Q: The target is an anti-sigma factor antagonist from bacteria: MGVDGQLIVGNRHELKQKVLDALDDGERKFLIDFASTGYIDSSGLGVLVSLSKKIREVNGELRLAGLNDDLRTLFELTKLDSLFAINESAEEALAAF

The starting binder is a nanobody: QVQLQESGGGLVQAGGSLRLSCTTSGRLSNNYQLSWFRQAPGEEREFVGAILLSADYEYYADSVKGRFTISRDNAKNTFYLQMNSLKTEDTAVYYCAALDLRDYRPTEDDYYWGQGTQVTVSS

Predicted structure:
């Protein structure tokens, strides 16, 4: 029985490693909270997509929360918003697990 | 500036296949998202599928998942939409598009669009 992981985005490489380590530890439910994140570039999007794939491969769940208006627009514009489960707040995302 | 040119549209019977091509004016860096959209008369432009080059990751609208595939030939600066098991509701003008996801905050106005190619699926 895994405990749900919550990761705060501050560095995309650090995020990737934290999720991979947690997957190796058997965690399967992930929340990435962007409340302190102002910007994501193409490599950051690439990491998120790669992590989503890895989590799905082991029947895990990934939720995103706390996207500001600019980030919400980015996900909508790229149509990546349909790929992820996105909640307005970390509290809503945790309740949805 | 990115210029895009679609080709390969035409008339095809339901159940058939068609491959669209989109040639770009030059090799695009991995900061781009490449996509296909379509528009039927009187309707809004609808997302079909895209590839996020930074992750080499393809994703599709639910209406076409499993039937359409995106691929690339970097030597020809071309990406493709392979359309299989076509239905009459797939009839539309198909547009390829490119979006630069570099350090800027892109908007809808930042899309580069091709001119479109007509696909007509007859029953």
């Amino acid at each position: 029985m895994g405990v749900d992981g919550q990761l705060i985005v501050g560095n995309r490489h650090e995020l990737k490693q934290k999720v991979l380590d947690a997957l190796d530890d058997g965690e399967r439910k992930f929340l990435i909270d962007f409340a302190s994140t102002g910007y994501i570039d193409s490599s950051g999007l690439g990491v998120l997509v790669s992590l989503s794939k890895k989590i799905r491969e082991v029947n895990g769940e990934l939720r995103l929360a706390g996207l500001n208006d600019d980030l919400r627009t980015l996900f909508e514009l790229t149509k990546l918003d349909s790929l992820f489960a996105i909640n307005e707040s970390a509290e809503e995302a945790l309740a949805a697990f | 500036q990115v210029q895009l040119q679609e080709s390969g549209g035409g008339l095809v019977q339901a159940g058939g296949s068609l491959r669209l091509s989109c040639t770009t004016s030059g090799r695009l860096s991995n900061n781009y998202q490449l996509s296909w959209f379509r528009q039927a008369p009187g309707e809004e432009r609808e997302f079909v599928g895209a590839i996020l080059l930074s992750a080499d990751y393809e994703y599709y609208a639910d209406s076409v998942k499993g039937r359409f595939t995106i691929s690339r030939d970097n030597a020809k600066n071309t990406f493709y939409l392979q359309m299989n098991s076509l239905k009459t509701e797939d009839t539309a003008v198909y547009y390829c598009a490119a979006l630069d996801l570099r350090d800027y905050r892109p908007t809808e106005d930042d899309y580069y669009w091709g001119q479109g190619t007509q696909v007509t699926v007859s029953s």

How does it sit on the target?

A: Every structure and binding outcome here comes from computation, not measurement. Numbering runs sequentially along each chain, without an antibody scheme.

The nanobody covers a mostly helical patch. In CDR1, N31 hydrogen-bonds to target S42, and Q33 to the backbone of target T78. CDR2 lays L52, A55 and Y57 across target L45, G46, V49 and L83, while its S54 and Y59 bond to the target backbone at S42 and T78, respectively. Framework residues F37 and F47 meet target K79. CDR3 gathers L99, P106 and Y111 around target L77, and its R105 forms a salt bridge with target D70. This design is the reference until a variant beats it.

Q: So if I introduce N31→G, does predicted binding go down?

A: No, it holds steady, and the reference stays. N31 hydrogen-bonds to target S42, whereas glycine only grazes that serine. The bond apparently contributes little.

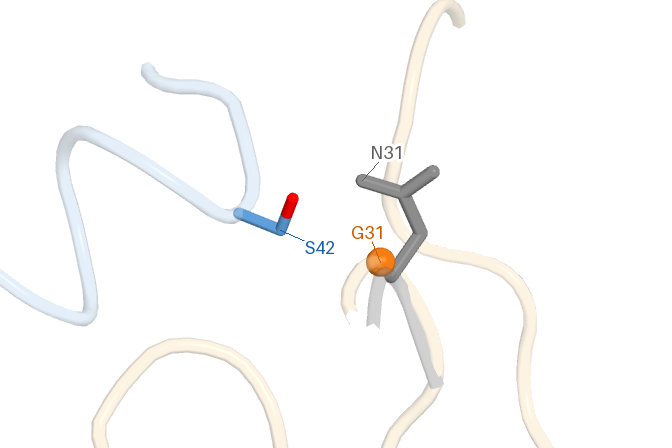
N31→G is shown beside target S42, with the old side chain in gray, the new residue in orange and the target in blue. Here and below, any dashes link polar atoms that lie close in one sampled model; a bond that most other predictions lack is treated as absent in the text.

Q: Is modelled binding lower or higher after R102→D/Y111→F?

A: Higher, and this variant becomes the reference. In CDR3, R102 has no lasting contact, but D102 hydrogen-bonds through its backbone to target Y39 and also bonds to the side chain and backbone of target S42, despite the negative charge of target D41 nearby. F111 still rests against target L77, without the tyrosine's bond to that residue's backbone. Elsewhere, binder Y59 gains contact with target T78, while binder N31, L99 and P106 give up contacts. The new bonds are a plausible cause, but the mutations arrive together, so neither can take the credit.

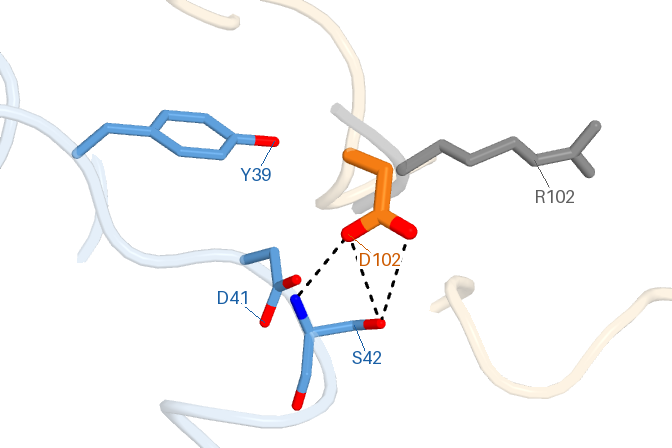
R102→D is shown with target Y39, D41 and S42.

Q: Is it true that F111→D would leave predicted binding unaffected?

A: No, it would drop, so F111 stays. The phenyl ring lies against target L77, while aspartate finds no stable partner. Binder Y104 gains contact with target L74, and binder R105 fits less closely against target D70. A short, charged group is probably a poor cover for a leucine.

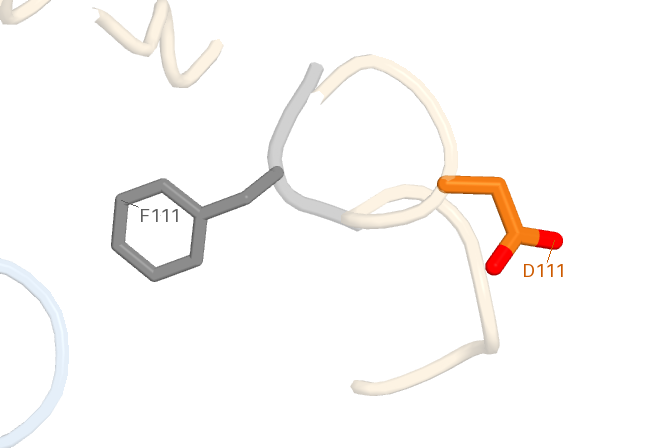
F111→D is shown with the old binder laid onto the new pose and no target residue close enough to draw.

Q: Does N30→S strengthen or weaken the modelled complex?

A: It does neither, and the reference is unchanged. Asparagine and serine both just brush target S42, so this swap of polar groups in CDR1 has little to alter.

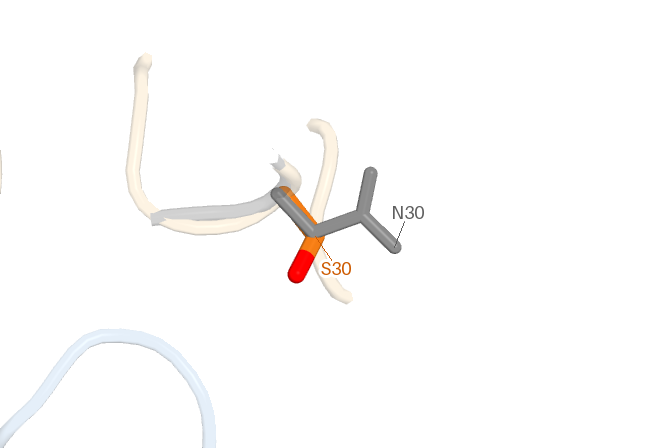
N30→S is shown with no target residue near enough to draw.

Q: True or false: the E108→M variant is predicted to bind less tightly than the reference.

A: False; predicted binding is roughly equal, and E108 is kept. Glutamate hardly reaches target L77, whereas the nonpolar methionine settles against it. Binder P106 also meets that leucine, and binder Y57 gains a hydrogen bond to target R56. These added contacts bring no clear benefit.

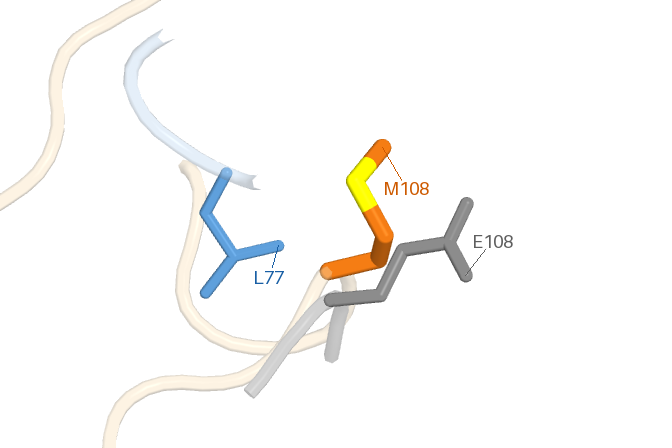
E108→M is shown with target L77.

Q: Is the Q33→L/D102→R variant a predicted improvement over the reference?

A: No, it's a step backward, and neither mutation is kept. L33 still touches target T78 but cannot make glutamine's hydrogen bond to its backbone. R102 only skims target Y39, losing the aspartate's bonds to target Y39 and S42. Contacts gained by binder N31 and P106 do not compensate. Lost polar pairing at either mutated position could explain the drop.

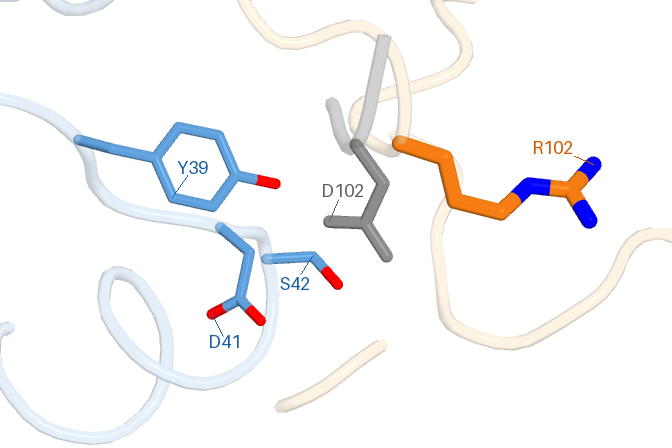
D102→R is shown with target Y39, D41 and S42.

Q: If I introduce N30→Y, does computed binding go down?

A: No, it holds steady, so N30 remains. Even a large aromatic side chain makes only the glancing contact with target S42 that asparagine does, suggesting that this position lies at the rim of the interface.

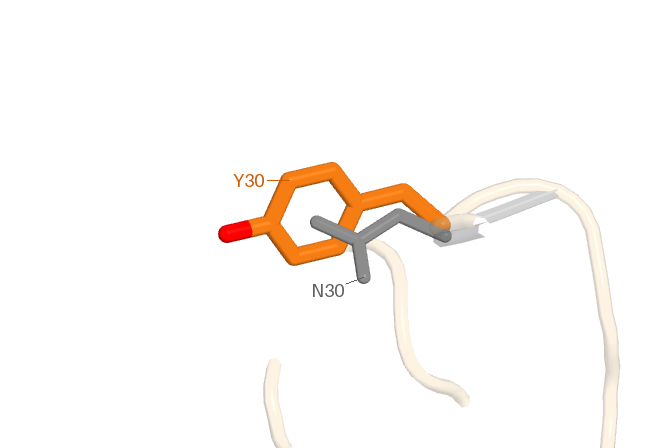
N30→Y is shown with no target residue within drawing range.

Q: Is predicted binding lower or higher after Q33→Y?

A: Lower, so Q33 stays. Tyrosine preserves both the contact with target T78 and the bond to its backbone, but CDR2 rearranges. Binder Y57 picks up target T78 and L80, binder Y59 trades target T78 for S82, and binder L52 leaves target L45. The larger ring may crowd its neighbours, so keeping a hydrogen bond does not ensure the same fit.

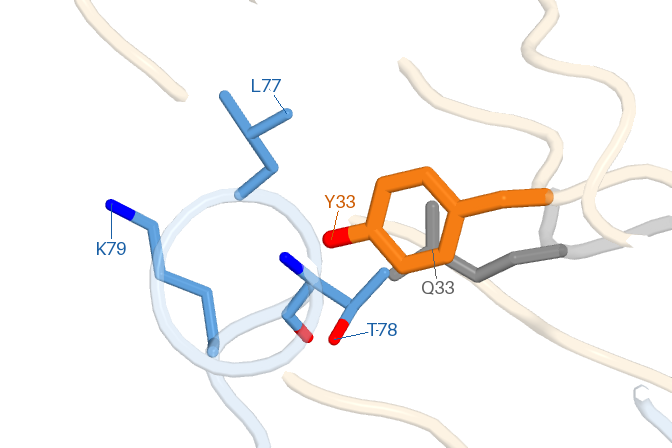
Q33→Y is shown with target L77, T78 and K79.

Q: Would Y59→L/D102→F leave modelled binding unaffected?

A: No, it would drop steeply, and the reference stands. Y59 spans target T78, K79 and L80 and bonds to the T78 backbone; leucine reaches only K79. F102 retains its backbone bond to target Y39 but loses the bonds to target S42, which pairs with binder N31 again. Separate parts of the interface suffer together, so each mutation's share is unknown.

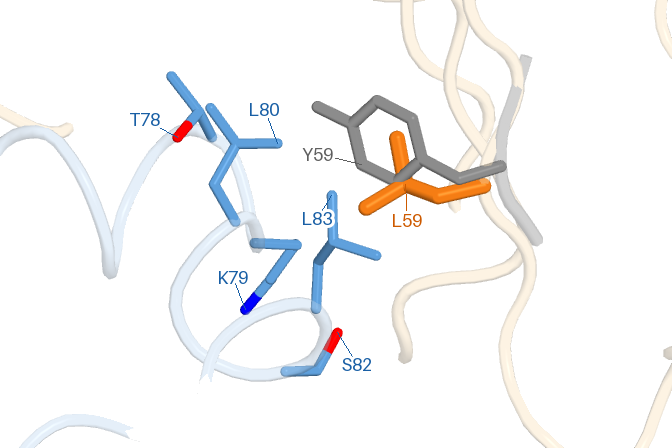
Y59→L is shown with target T78, K79, L80, S82 and L83.

Q: Does L101→H strengthen or weaken the predicted complex?

A: It weakens it, so L101 is retained. Leucine sits against target S42, and histidine reaches target L45 as well. Meanwhile, binder L52 loses that leucine, binder A55 moves from target G46 to V49, and binder D102 presses against target D41 and S42. The contacts give no clear cause, though a polar ring may be a poor neighbour for target L45.

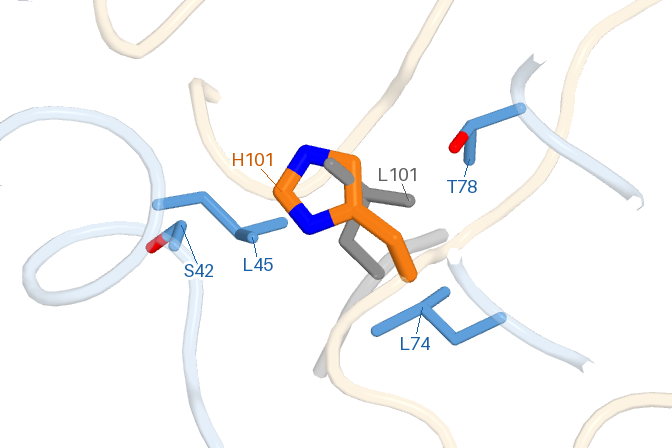
L101→H is shown with target S42, L45, L74 and T78.

Q: True or false: the Y57→V variant is expected to bind less tightly than the reference.

A: False; expected binding is about equal, and Y57 stays. Tyrosine lies against target V49 and L83, while valine meets target V49 and K53. Binder L101 also gains target L45. A smaller nonpolar side chain seems sufficient here.

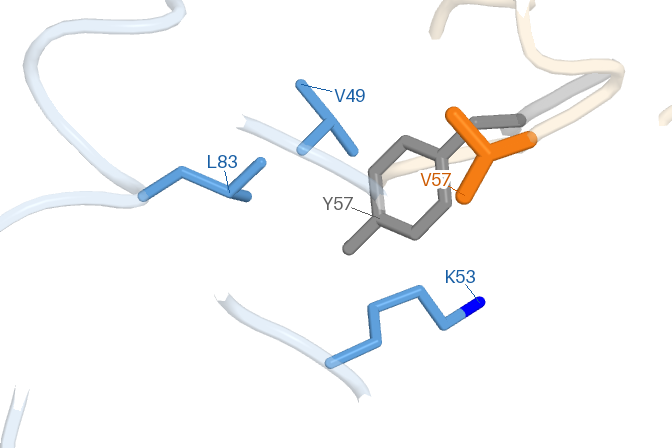
Y57→V is shown with target V49, K53 and L83.

Q: Is the Y57→K variant an improvement in predicted binding?

A: No, it's a large step backward and is not carried forward. Lysine gives up the close fit against target V49 and L83, merely skirting target V49, S50 and K53. The pose shifts, and binder R105 loses its contact and salt bridge with target D70. Since valine is tolerated, the likely problem is a positive charge on a nonpolar patch beside target K53.

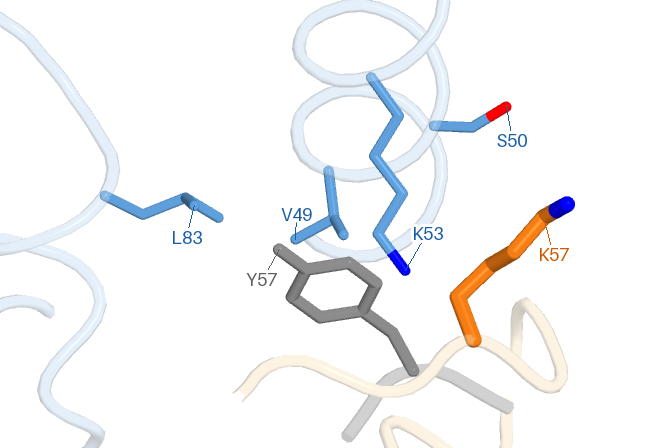
Y57→K is shown with target V49, S50, K53 and L83.

Q: So if I introduce R105→H, does modelled binding go down?

A: No, it goes up, making this the new reference. Histidine stays against target D70 without arginine's salt bridge. Binder L101 gains contact with target L45, and binder P106 with target L74. The more compact side chain may let CDR3 settle onto these leucines, outweighing the lost charge pair.

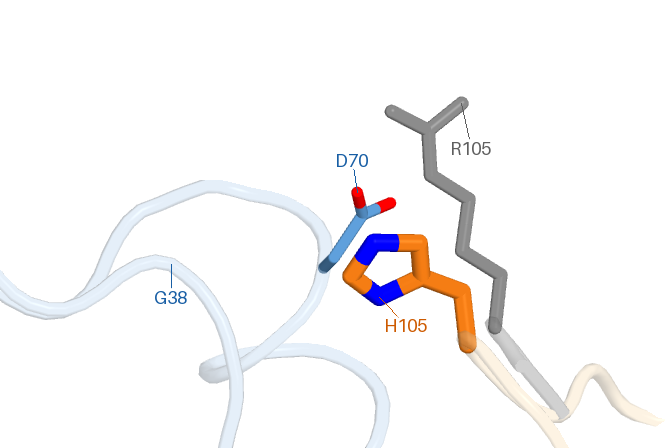
R105→H is shown with target G38 and D70.

Q: Is computed binding lower or higher after S54→Y/Y59→D?

A: Much lower, so both mutations are left behind. Y54 loses serine's bond to the backbone of target S42 and spreads onto target L45 and G46, which binder L52 and A55 vacate. D59 abandons tyrosine's hold on target T78, K79 and L80, keeping only faint contact with target K79 and S82. Binder H105 also leaves target D70. Bulk at 54, charge in place of the ring at 59, or both could be responsible.

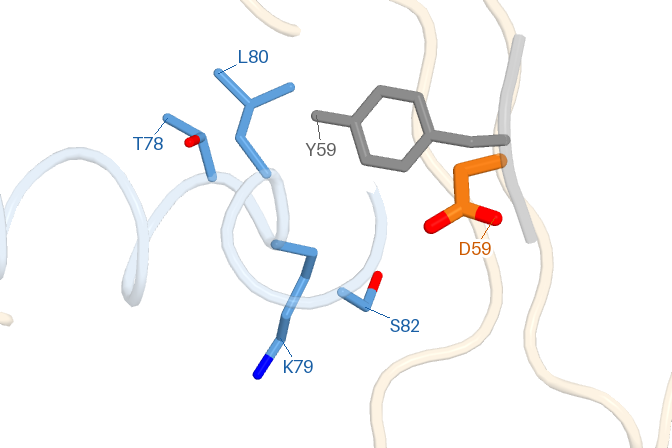
Y59→D is shown with target T78, K79, L80 and S82.

Q: Is it true that N30→G would leave predicted binding unaffected?

A: Yes, essentially unaffected, and the reference holds. Glycine, like asparagine, scarcely meets target S42. With serine and tyrosine also neutral, this side chain appears to matter little.

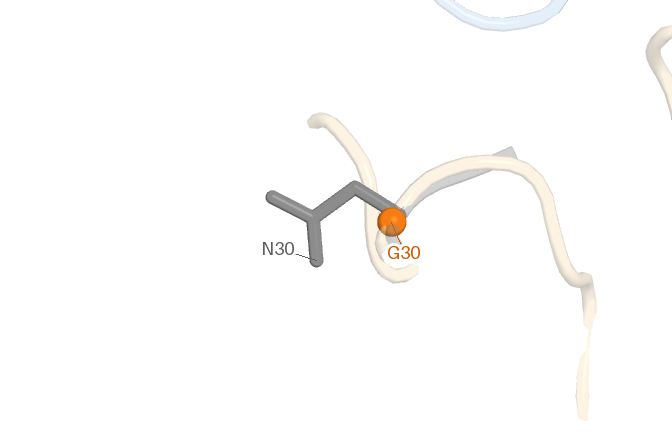
N30→G is shown with no target residue close enough to include.

Q: Does Y57→W/H105→R strengthen or weaken the modelled complex?

A: It weakens it, so Y57 and H105 remain. Tryptophan keeps target V49 and L83 and adds K53, but lacks the hydrogen bond to target R56 that Y57 makes in this reference. R105 restores the salt bridge with target D70, while binder P106 loses target L74. Undoing the favorable histidine mutation could account for the decline, leaving tryptophan's own effect uncertain.

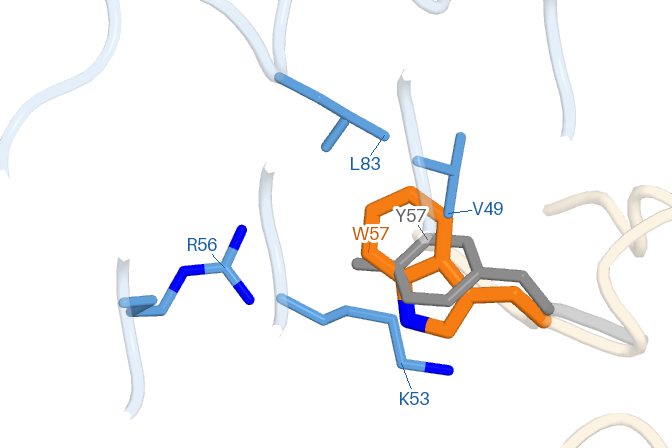
Y57→W is shown with target V49, K53, R56 and L83.

Q: True or false: the Y59→F variant is predicted to bind less tightly than the reference.

A: False; the predictions are roughly equal, and Y59 stays. Without the hydroxyl, phenylalanine loses the bond and contact with target T78, but it keeps target K79 and L80 and adds L83. This suggests that the ring matters more than its hydrogen bond.

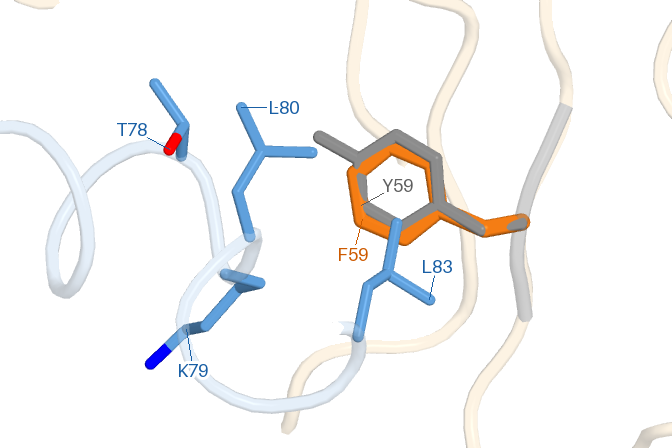
Y59→F is shown with target T78, K79, L80 and L83.

Q: Is the S54→V variant a predicted improvement over the reference?

A: Yes, an improvement, and it becomes the reference. Serine touches target S42 and bonds to its backbone, whereas valine only brushes target S42, S43 and G46. Binder L52 switches from target L45 to L80. Valine's own contacts do not explain the gain, although CDR2 may sit more favorably.

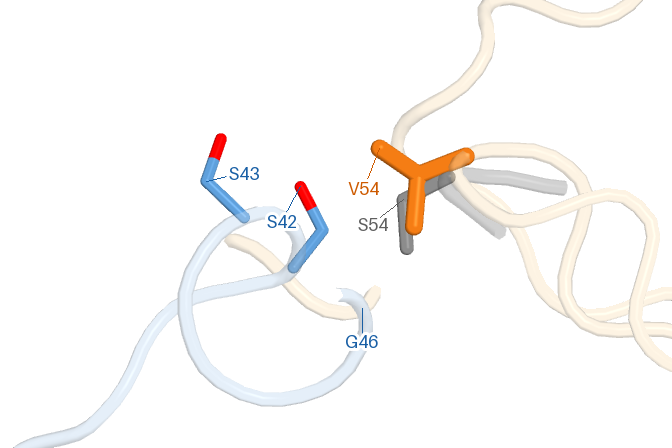
S54→V is shown with target S42, S43 and G46.

Q: Which design comes out best overall?

A: The one carrying S54→V/R102→D/R105→H/Y111→F. It is predicted to bind far better than the starting design, with moderate confidence in its modelled interface.

Its sequence is: QVQLQESGGGLVQAGGSLRLSCTTSGRLSNNYQLSWFRQAPGEEREFVGAILLVADYEYYADSVKGRFTISRDNAKNTFYLQMNSLKTEDTAVYYCAALDLDDYHPTEDDFYWGQGTQVTVSS

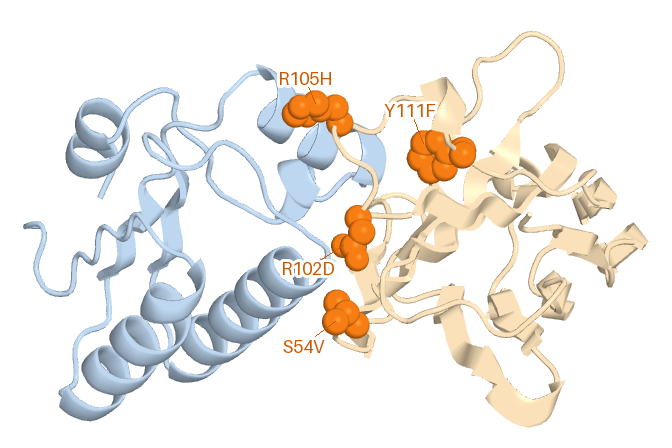
The whole final complex is shown with the target in pale blue, the binder in pale orange and the side chains that differ from the start as orange spheres.

Q: What does this target want from a binder?

A: The predictions favor nonpolar cover for its helices, with polar partners alongside. In the binder, L52 and Y57 cover target V49, L80 and L83 between them, A55 meets target G46, L101 meets target S42 and L45, and P106 and F111 lie against target L77. Binder position 57 accepts tyrosine or valine, and position 59 suits an aromatic ring over target K79 and L80.

For polar partners, they favor binder Q33 at the backbone of target T78, and histidine over arginine at binder 105, facing target D70. Binder D102 bonds to target Y39 and S42, though its benefit is never isolated. Valine is preferred to serine at binder 54, while the mutations at binder 30, 31 and 108 make little difference.

On the binder, the predictions argue against lysine at 57, aspartate at 111, histidine at 101 and tyrosine at 33. Replacing the ring at 59 with leucine or aspartate also looks risky, though that evidence comes from paired mutations. Overall, a good fit to the nonpolar surface appears to count for more than preserving every hydrogen bond or salt bridge.